Biochemist: The target is a dinitrogenase iron-molybdenum cofactor biosynthesis protein from the Terrabacteria group: MKIAVSAQGKSVEAAVDPRFGRCPYLVIVDTATMDAEGMDNPGALAGTGAGVAAAQIAADAGAEAVITGVVGPHAFEALSSGKIRAYGPAKGSVRDAVEQFQAGQLGELQQPNAPLHAGDRRHLT

The starting binder is a nanobody, numbered sequentially along its chain: EVQLVESGGGLVQAGGSLRLSCAASGFTFSSNRMYWYRQAPGKEREWVAAIKTDGSTIYADSVKGRFTISRDNSKNTVYLQMNSLKPEDTAVYYCNVLLGKSEVRTTGYWGQGTQVTVSS

Modelled complex:
């Protein structure tokens, strides 16, 4: 299966970014081969709807799951509509997060875990 | 050029033990995490264990307490000690390493696998 990890860089050694919609990058991992590819998240620059845009990018990449820290209500709805499960909060590198996921050590998010304004810069400081 | 060669598989009765080895070449072994995976007939390949460069380990819940991953950097070899084996442990076991191919791409490299069969 393919999974998308919210990340601060494009490699598996990059840190996980806790913000699903505002992360600068997504790292796509194919768990059948363990091949990985980092990609830009242009949705991170959107004034509104960053989480929905990120969900669409993950869906277009073929992801069946995302690994992240926090997911807002609209992003959660978009992921659910695409049949993409969300897991977290993850810590450490993308590689660490994938290991935790593979070990069954990341909980599936059953509901959004960030407020509607999770993407505001003031909230994140 | 990357080569991973697993050995040590075989037929064993439930409750028994086996030790798998994986000889690695073609990359800097001491600088890379090593992994064991397994694939049962008709199932997807599943993660079993990882060992980091500092020697720390992580295990799938299904094997925790029964399996021990270890490494010997002087021999470029990773091991899987499997104790208290169950029929559901029957699988082909694979050694794996993840190496960067570019700034944005990582490639998983796999050995040929070694068969483990646990009879009841």
């Amino acid at each position: 299966m393919k999974i998308a990890v919210s990340a601060q860089g494009k490699s598996v050694e990059a840190a996980v970014d806790p913000r699903f919609g505002r992360c600068p990058y997504l790292v796509i991992v194919d768990t059948a081969t363990m091949d990985a590819e980092g990609m830009d998240n242009p949705g991170a620059l959107a004034g509104t709807g960053a989480g929905v845009a990120a969900a669409q990018i993950a869906a277009d990449a073929g992801a069946e799951a995302v690994i992240t820290g926090v997911v807002g209500p609209h992003a959660f709805e978009a992921l659910s509509s695409g049949k993409i499960r969300a897991y977290g909060p993850a810590k450490g590198s993308v590689r660490d997060a994938v290991e935790q996921f593979q070990a069954g050590q990341l909980g599936e998010l059953q509901q959004p875990n960030a407020p509607l304004h999770a993407g505001d810069r003031r909230h994140l400081t | 050029e990357v080569q991973l060669v697993e050995s040590g598989g075989g037929l064993v009765q439930a409750g028994g033990s086996l030790r798998l080895s994986c000889a690695a070449s073609g990359f800097t072994f001491s600088s890379n995490r090593m992994y064991w995976y397994r694939q049962a007939p008709g199932k997807e390949r599943e993660w079993v264990a990882a060992i980091k460069t500092d020697g720390s380990t992580i295990y799938a819940d299904s094997v925790k307490g029964r399996f021990t991953i270890s490494r010997d950097n002087s021999k470029n070899t990773v091991y899987l000690q499997m104790n208290s084996l169950k029929p559901e442990d029957t699988a082909v076991y694979y050694c794996n390493v993840l190496l960067g191919k570019s700034e944005v791409r990582t490639t998983g490299y796999w050995g040929q696998g070694t068969q483990v069969t646990v009879s009841s």

Where does it sit?

Structural biologist: All structures and outcomes here are computed rather than measured. The nanobody's CDR3 runs along the target's strand from Met34 to Gly38, beside the loop bearing Lys10 and Val12. CDR1 and CDR2 face the target's helix from Arg95 to Ala103, and framework aromatics touch both helix and strand.

Biochemist: What happens with tyrosine 35 to histidine, isoleucine 58 to lysine and threonine 107 to aspartate in the nanobody?

Structural biologist: The variant is predicted to be strongly deleterious and has no reliable pose. Tyr35 normally hydrogen-bonds to target Arg95 and Glu99, while Ile58 rests against target Ala103 and Gln105. Disturbing either could matter.

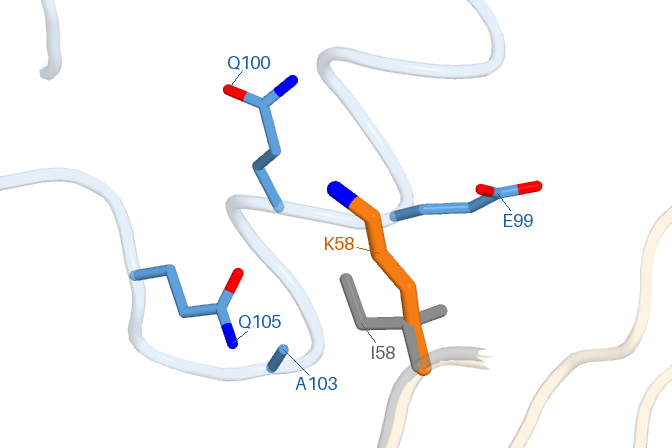
Isoleucine 58 to lysine is overlaid on the earlier pose near target Ala103 and Gln105, with the old side chain gray, the new orange and the target blue. In every panel, a dashed line is a polar contact in that particular model; the text goes by what most predictions agree on, which may be fewer bonds.

Biochemist: And valine 104 to serine, in CDR3?

Structural biologist: Predicted affinity increases, making this the current lead. Serine keeps valine's contact with target Lys10 and its backbone hydrogen bond to target Gly38, and adds packing against that glycine, which may explain the gain.

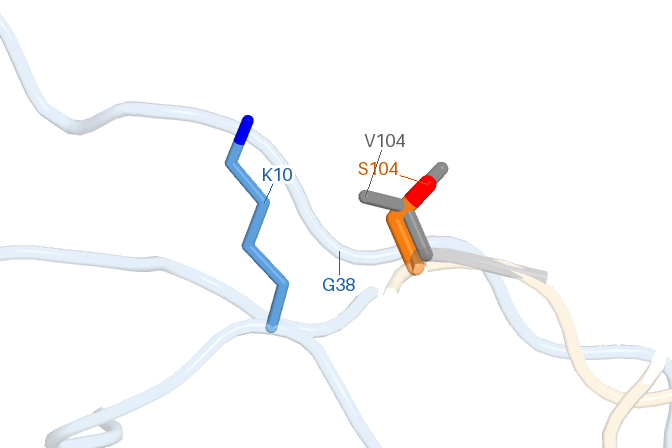
Valine 104 to serine is shown with target Lys10 and Gly38.

Biochemist: What about arginine 33 to histidine, alanine 50 to leucine and serine 104 to alanine?

Structural biologist: The modelled interface deteriorates sharply, leaving the placement uncertain. In CDR1, Arg33 forms salt bridges with target Asp96 and Glu99, which a mostly uncharged histidine would struggle to keep. The other changes may contribute too.

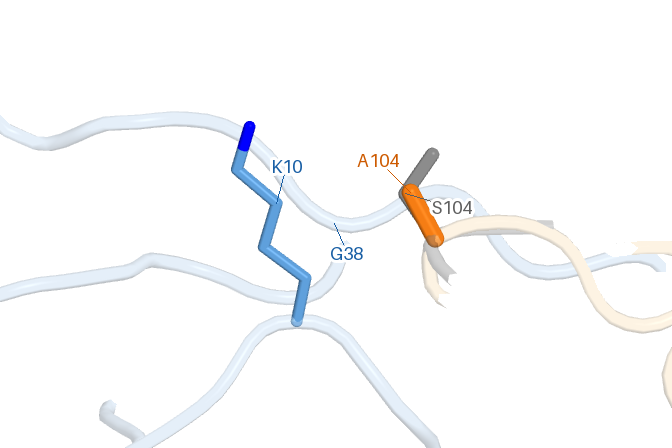
Serine 104 to alanine appears beside target Lys10 and Gly38.

Biochemist: Arginine 105 to tyrosine?

Structural biologist: That is predicted to be neutral, so arginine stays. This CDR3 residue only grazes target Ala36 and Glu37. Tyrosine lies against the glutamate, without evident benefit.

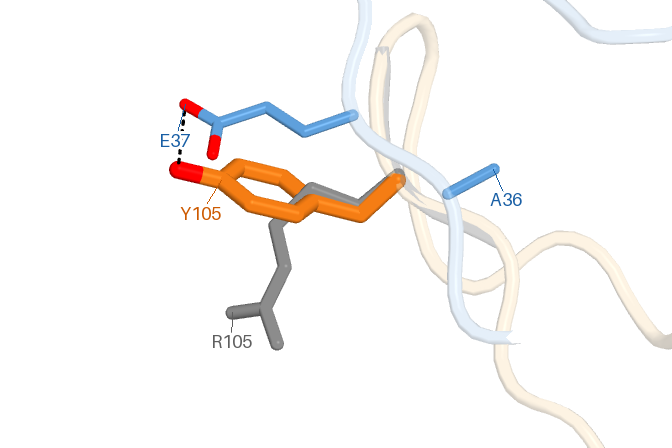
Arginine 105 to tyrosine is shown with target Ala36 and Glu37.

Biochemist: Suppose CDR3 takes leucine 98 to alanine, serine 104 to leucine and glycine 108 to serine?

Structural biologist: Predicted affinity decreases greatly. Ala98 gains a backbone hydrogen bond to target Arg95 but loses leucine's packing against that residue and target Met34. Ser108 adds hydrogen bonds to target Thr33 and Asp35, yet binder Trp110 loses its bond to Thr33 and its contact with Met34. The new polar contacts may be poor compensation for lost hydrophobic packing.

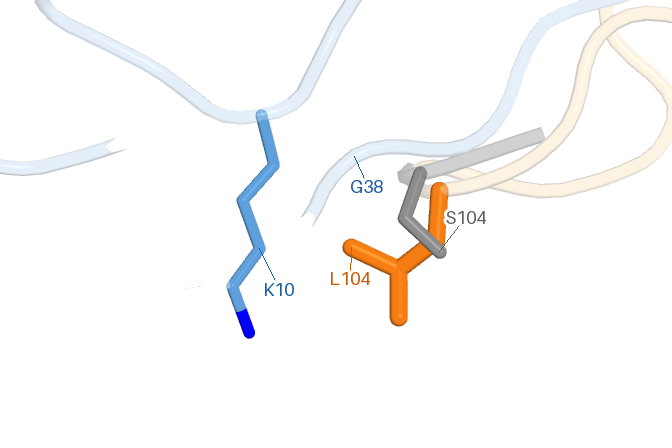
Serine 104 to leucine appears with target Lys10 and Gly38.

Biochemist: How about arginine 33 to glycine, glutamate 103 to methionine and glycine 108 to phenylalanine?

Structural biologist: Together they are predicted to be very harmful, and no dependable complex emerges. Glycine cannot make Arg33's salt bridges, and phenylalanine may crowd the spot where Gly108's backbone bonds to target Asp35.

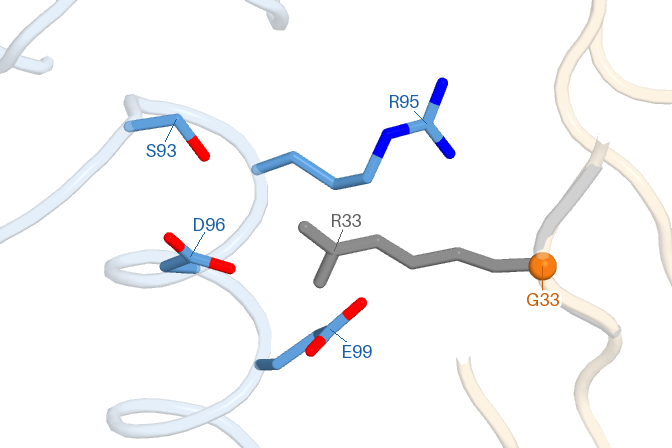
Arginine 33 to glycine is overlaid on the earlier pose near target Arg95, Asp96 and Glu99.

Biochemist: Alanine 50 to valine, in CDR2?

Structural biologist: The modelled interface holds steady, and the change is not kept. Valine reaches target Glu99, which alanine hardly touches, but that contact apparently adds little.

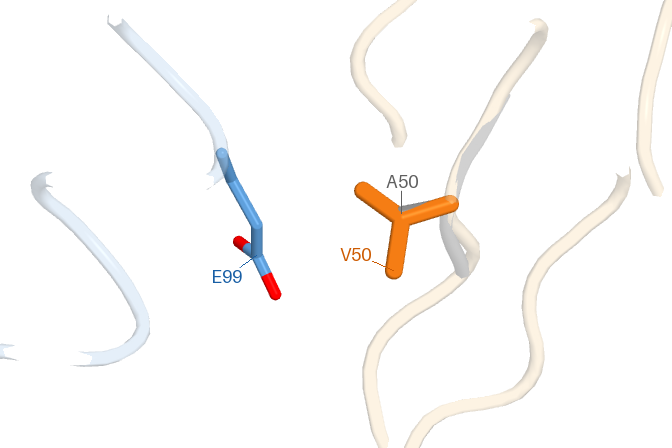
Alanine 50 to valine is shown beside target Glu99.

Biochemist: Tyrosine 59 to phenylalanine, threonine 106 to isoleucine and threonine 107 to lysine?

Structural biologist: This variant is predicted to be deleterious. Phe59 gains a backbone hydrogen bond to target Gln105, Ile106 keeps threonine's contacts and adds packing against target Ala36, and position 107 remains peripheral. These contacts don't explain the decline.

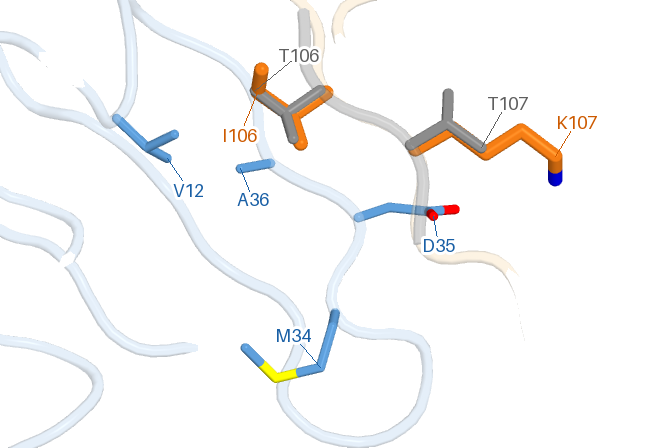
Threonine 106 to isoleucine and threonine 107 to lysine appear with target Val12, Asp35 and Ala36.

Biochemist: And tyrosine 59 to arginine, glutamate 103 to leucine and threonine 106 to aspartate?

Structural biologist: Predicted affinity decreases steeply. Asp106 retains the backbone pairing with target Ala36 and even adds a hydrogen bond to the backbone of target Val12. Placing a charge against that valine may be costly, though the aspartate's effect isn't isolated.

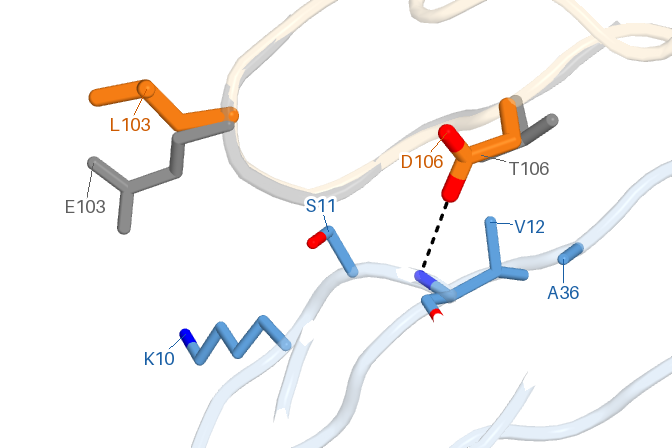
Threonine 106 to aspartate and glutamate 103 to leucine appear with target Lys10, Ser11, Val12 and Ala36.

Biochemist: What about arginine 33 to proline, isoleucine 58 to leucine and leucine 98 to tryptophan?

Structural biologist: The modelled interface improves, and all three join Ser104 in the current lead. Where Leu98 touches target Met34 and Arg95, tryptophan also reaches target Val12, Val29, Ala36 and Val98, and hydrogen-bonds to the Met34 backbone. Its broad ring and NH donor seem well suited to this largely hydrophobic patch.

Pro33 gives up arginine's salt bridges but removes a positive charge near target Arg95, and binder Lys52 now pairs with target Glu99 as well as Asp96. Leu58 still touches target Ala103 and trades Gln105 for Glu99. No one change can be given the credit.

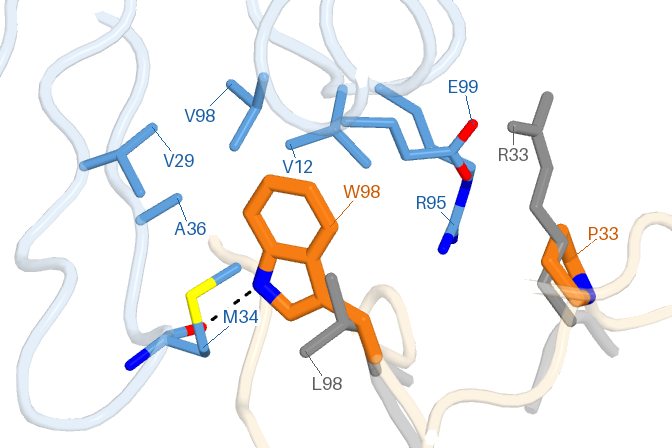
Leucine 98 to tryptophan and arginine 33 to proline appear with target Val12, Val29, Met34, Arg95 and Val98.

Biochemist: From there, proline 33 to histidine, leucine 58 to valine and tryptophan 98 to tyrosine?

Structural biologist: The combination is predicted to be highly deleterious, with no trustworthy pose. Tyrosine may cover the patch around target Met34 less fully, but the other changes could also disturb packing along the helix.

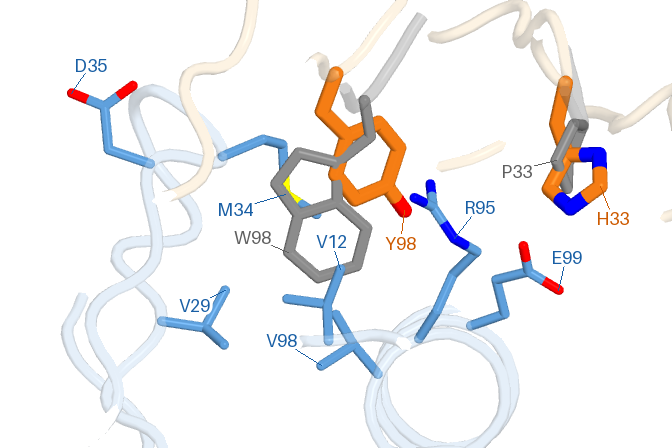
Tryptophan 98 to tyrosine and proline 33 to histidine are shown with target Val12, Met34, Arg95 and Glu99.

Biochemist: Glutamate 103 to glycine?

Structural biologist: Predicted affinity decreases. Either residue merely brushes target Lys10 and Ser11, so the contacts offer no explanation. Glycine might make CDR3 too flexible.

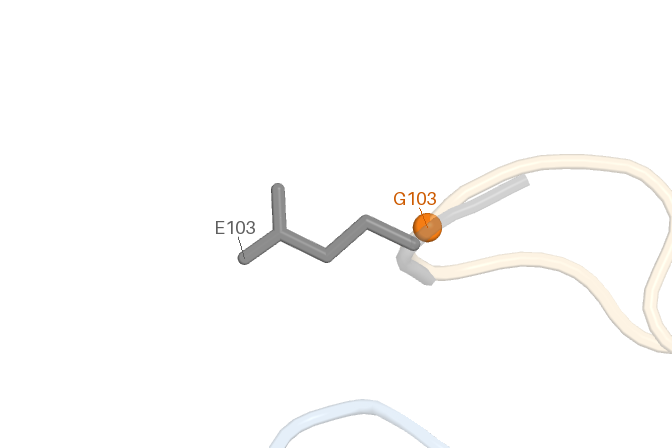
Glutamate 103 to glycine is shown with no target residue near enough to draw.

Biochemist: And leucine 58 to valine by itself?

Structural biologist: It is predicted to be harmful. Leucine's packing against target Glu99 and Ala103 gives way to a glancing contact with target Gln105. Valine is probably too short to reach the helix.

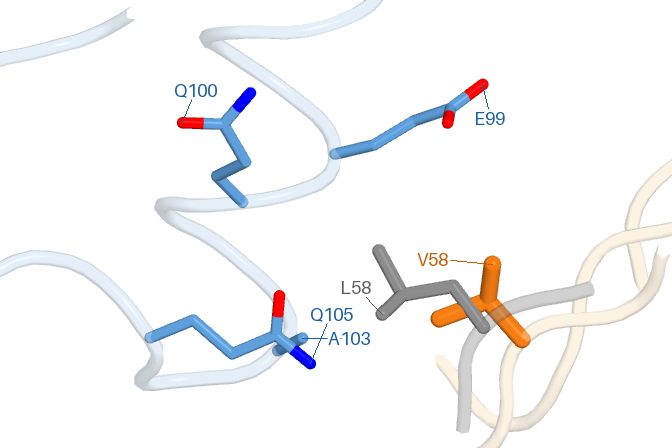
Leucine 58 to valine appears with target Glu99, Ala103 and Gln105.

Biochemist: Alanine 50 to valine, leucine 58 to threonine and threonine 106 to leucine?

Structural biologist: The modelled interface deteriorates severely, and the nanobody cannot be placed with confidence. Val50 alone is predicted to be harmless in an earlier lead, so suspicion falls on the short, polar Thr58 or the bulkier Leu106 beside target Val12.

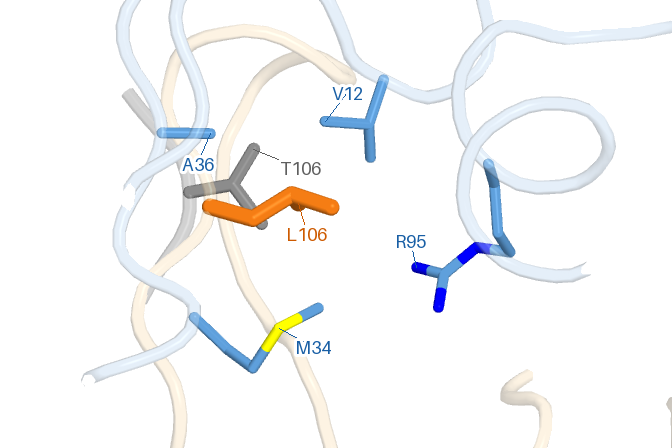
Threonine 106 to leucine is overlaid on the earlier pose near target Val12, Met34 and Ala36.

Biochemist: How do lysine 52 to histidine, arginine 105 to isoleucine and glycine 108 to proline fare?

Structural biologist: They are predicted to be very harmful, with no convincing pose. Histidine would probably forfeit Lys52's salt bridges. Proline lacks a backbone NH and restricts the chain, which could disrupt Gly108's hydrogen bonds with target Met34 and Asp35.

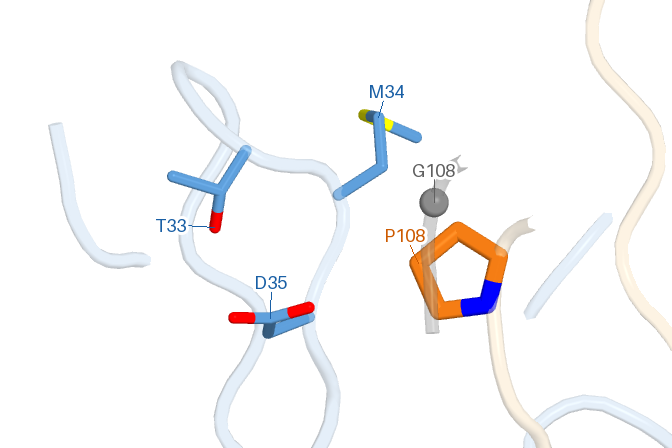
Glycine 108 to proline is shown with target Thr33, Met34 and Asp35.

Biochemist: Serine 104 to tryptophan?

Structural biologist: Predicted affinity is about the same, so serine stays. Both residues touch target Lys10 and Gly38 and keep the backbone pairing. With room for tryptophan, small size alone seems unlikely to explain serine's advantage over valine.

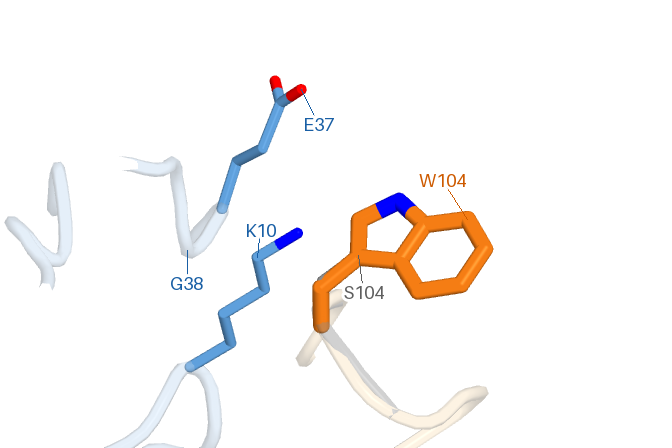
Serine 104 to tryptophan appears with target Lys10, Glu37 and Gly38.

Biochemist: Tryptophan 98 to glutamate?

Structural biologist: This single change is predicted to be severely deleterious, and the pose becomes unreliable. It replaces the ring spanning target Val12, Val29, Met34 and Val98 with a charge, probably sacrificing packing while making burial expensive.

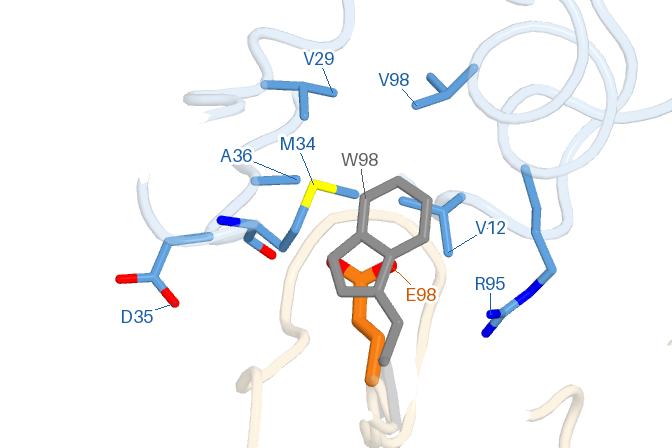
Tryptophan 98 to glutamate is overlaid on the earlier pose among target Val12, Val29, Met34 and Val98.

Biochemist: Proline 33 to aspartate, lysine 52 to serine and threonine 107 to histidine?

Structural biologist: The modelled interface deteriorates greatly, with no clear placement. Serine cannot replace Lys52's salt bridges to target Asp96 and Glu99. Aspartate, replacing the proline against target Arg95, may also repel those nearby acids.

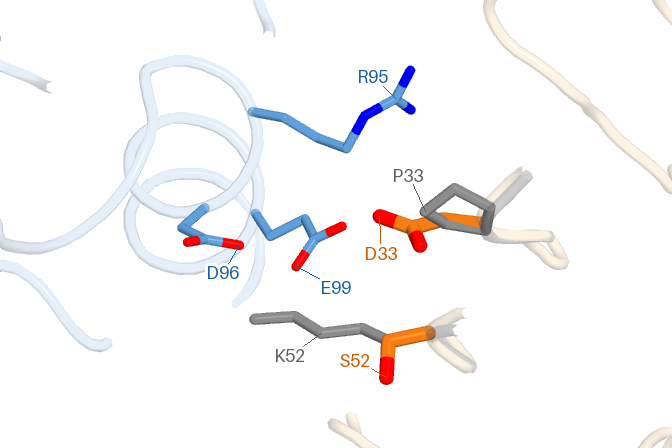
Proline 33 to aspartate and lysine 52 to serine are overlaid on the earlier pose near target Arg95, Asp96 and Glu99.

Biochemist: Which design comes out best overall?

Structural biologist: The one carrying arginine 33 to proline, isoleucine 58 to leucine, leucine 98 to tryptophan and valine 104 to serine. Its interface is confidently modelled and improves greatly on the start: EVQLVESGGGLVQAGGSLRLSCAASGFTFSSNPMYWYRQAPGKEREWVAAIKTDGSTLYADSVKGRFTISRDNSKNTVYLQMNSLKPEDTAVYYCNVWLGKSESRTTGYWGQGTQVTVSS

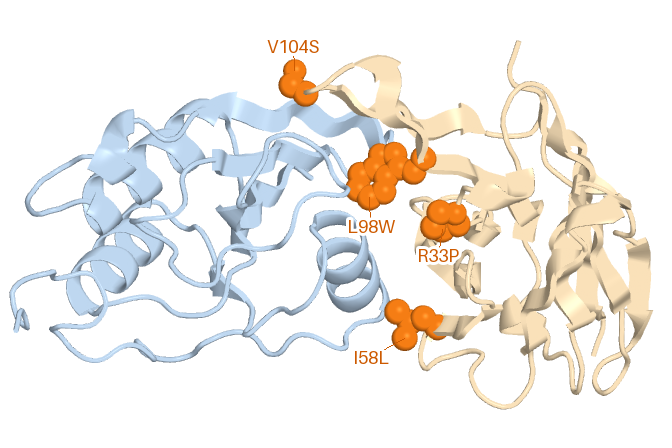
The final complex shows the target in pale blue and the binder in pale orange, with changed side chains as orange spheres.

Biochemist: So what does this target want from a binder?

Structural biologist: The predictions favor tryptophan at binder position 98, covering the hydrophobic patch between the target's strand and helix. Along the helix, they favor a positive Lys52 facing target Asp96 and Glu99, leucine's reach at 58 and, in that company, an uncharged Pro33 beside target Arg95. Binder Tyr35, Tyr37, Trp47 and Trp110 supply further aromatic contacts, though none is varied alone.

Along the strand, binder Ser104, Thr106 and Gly108 pair through their backbones with target Gly38, Ala36 and Met34, and position 104 tolerates bulk. The predictions disfavor glutamate at 98, valine at 58 and glycine at 103. Replacing binder Lys52, Thr106 or Gly108 also looks risky, although that evidence comes only from combined changes.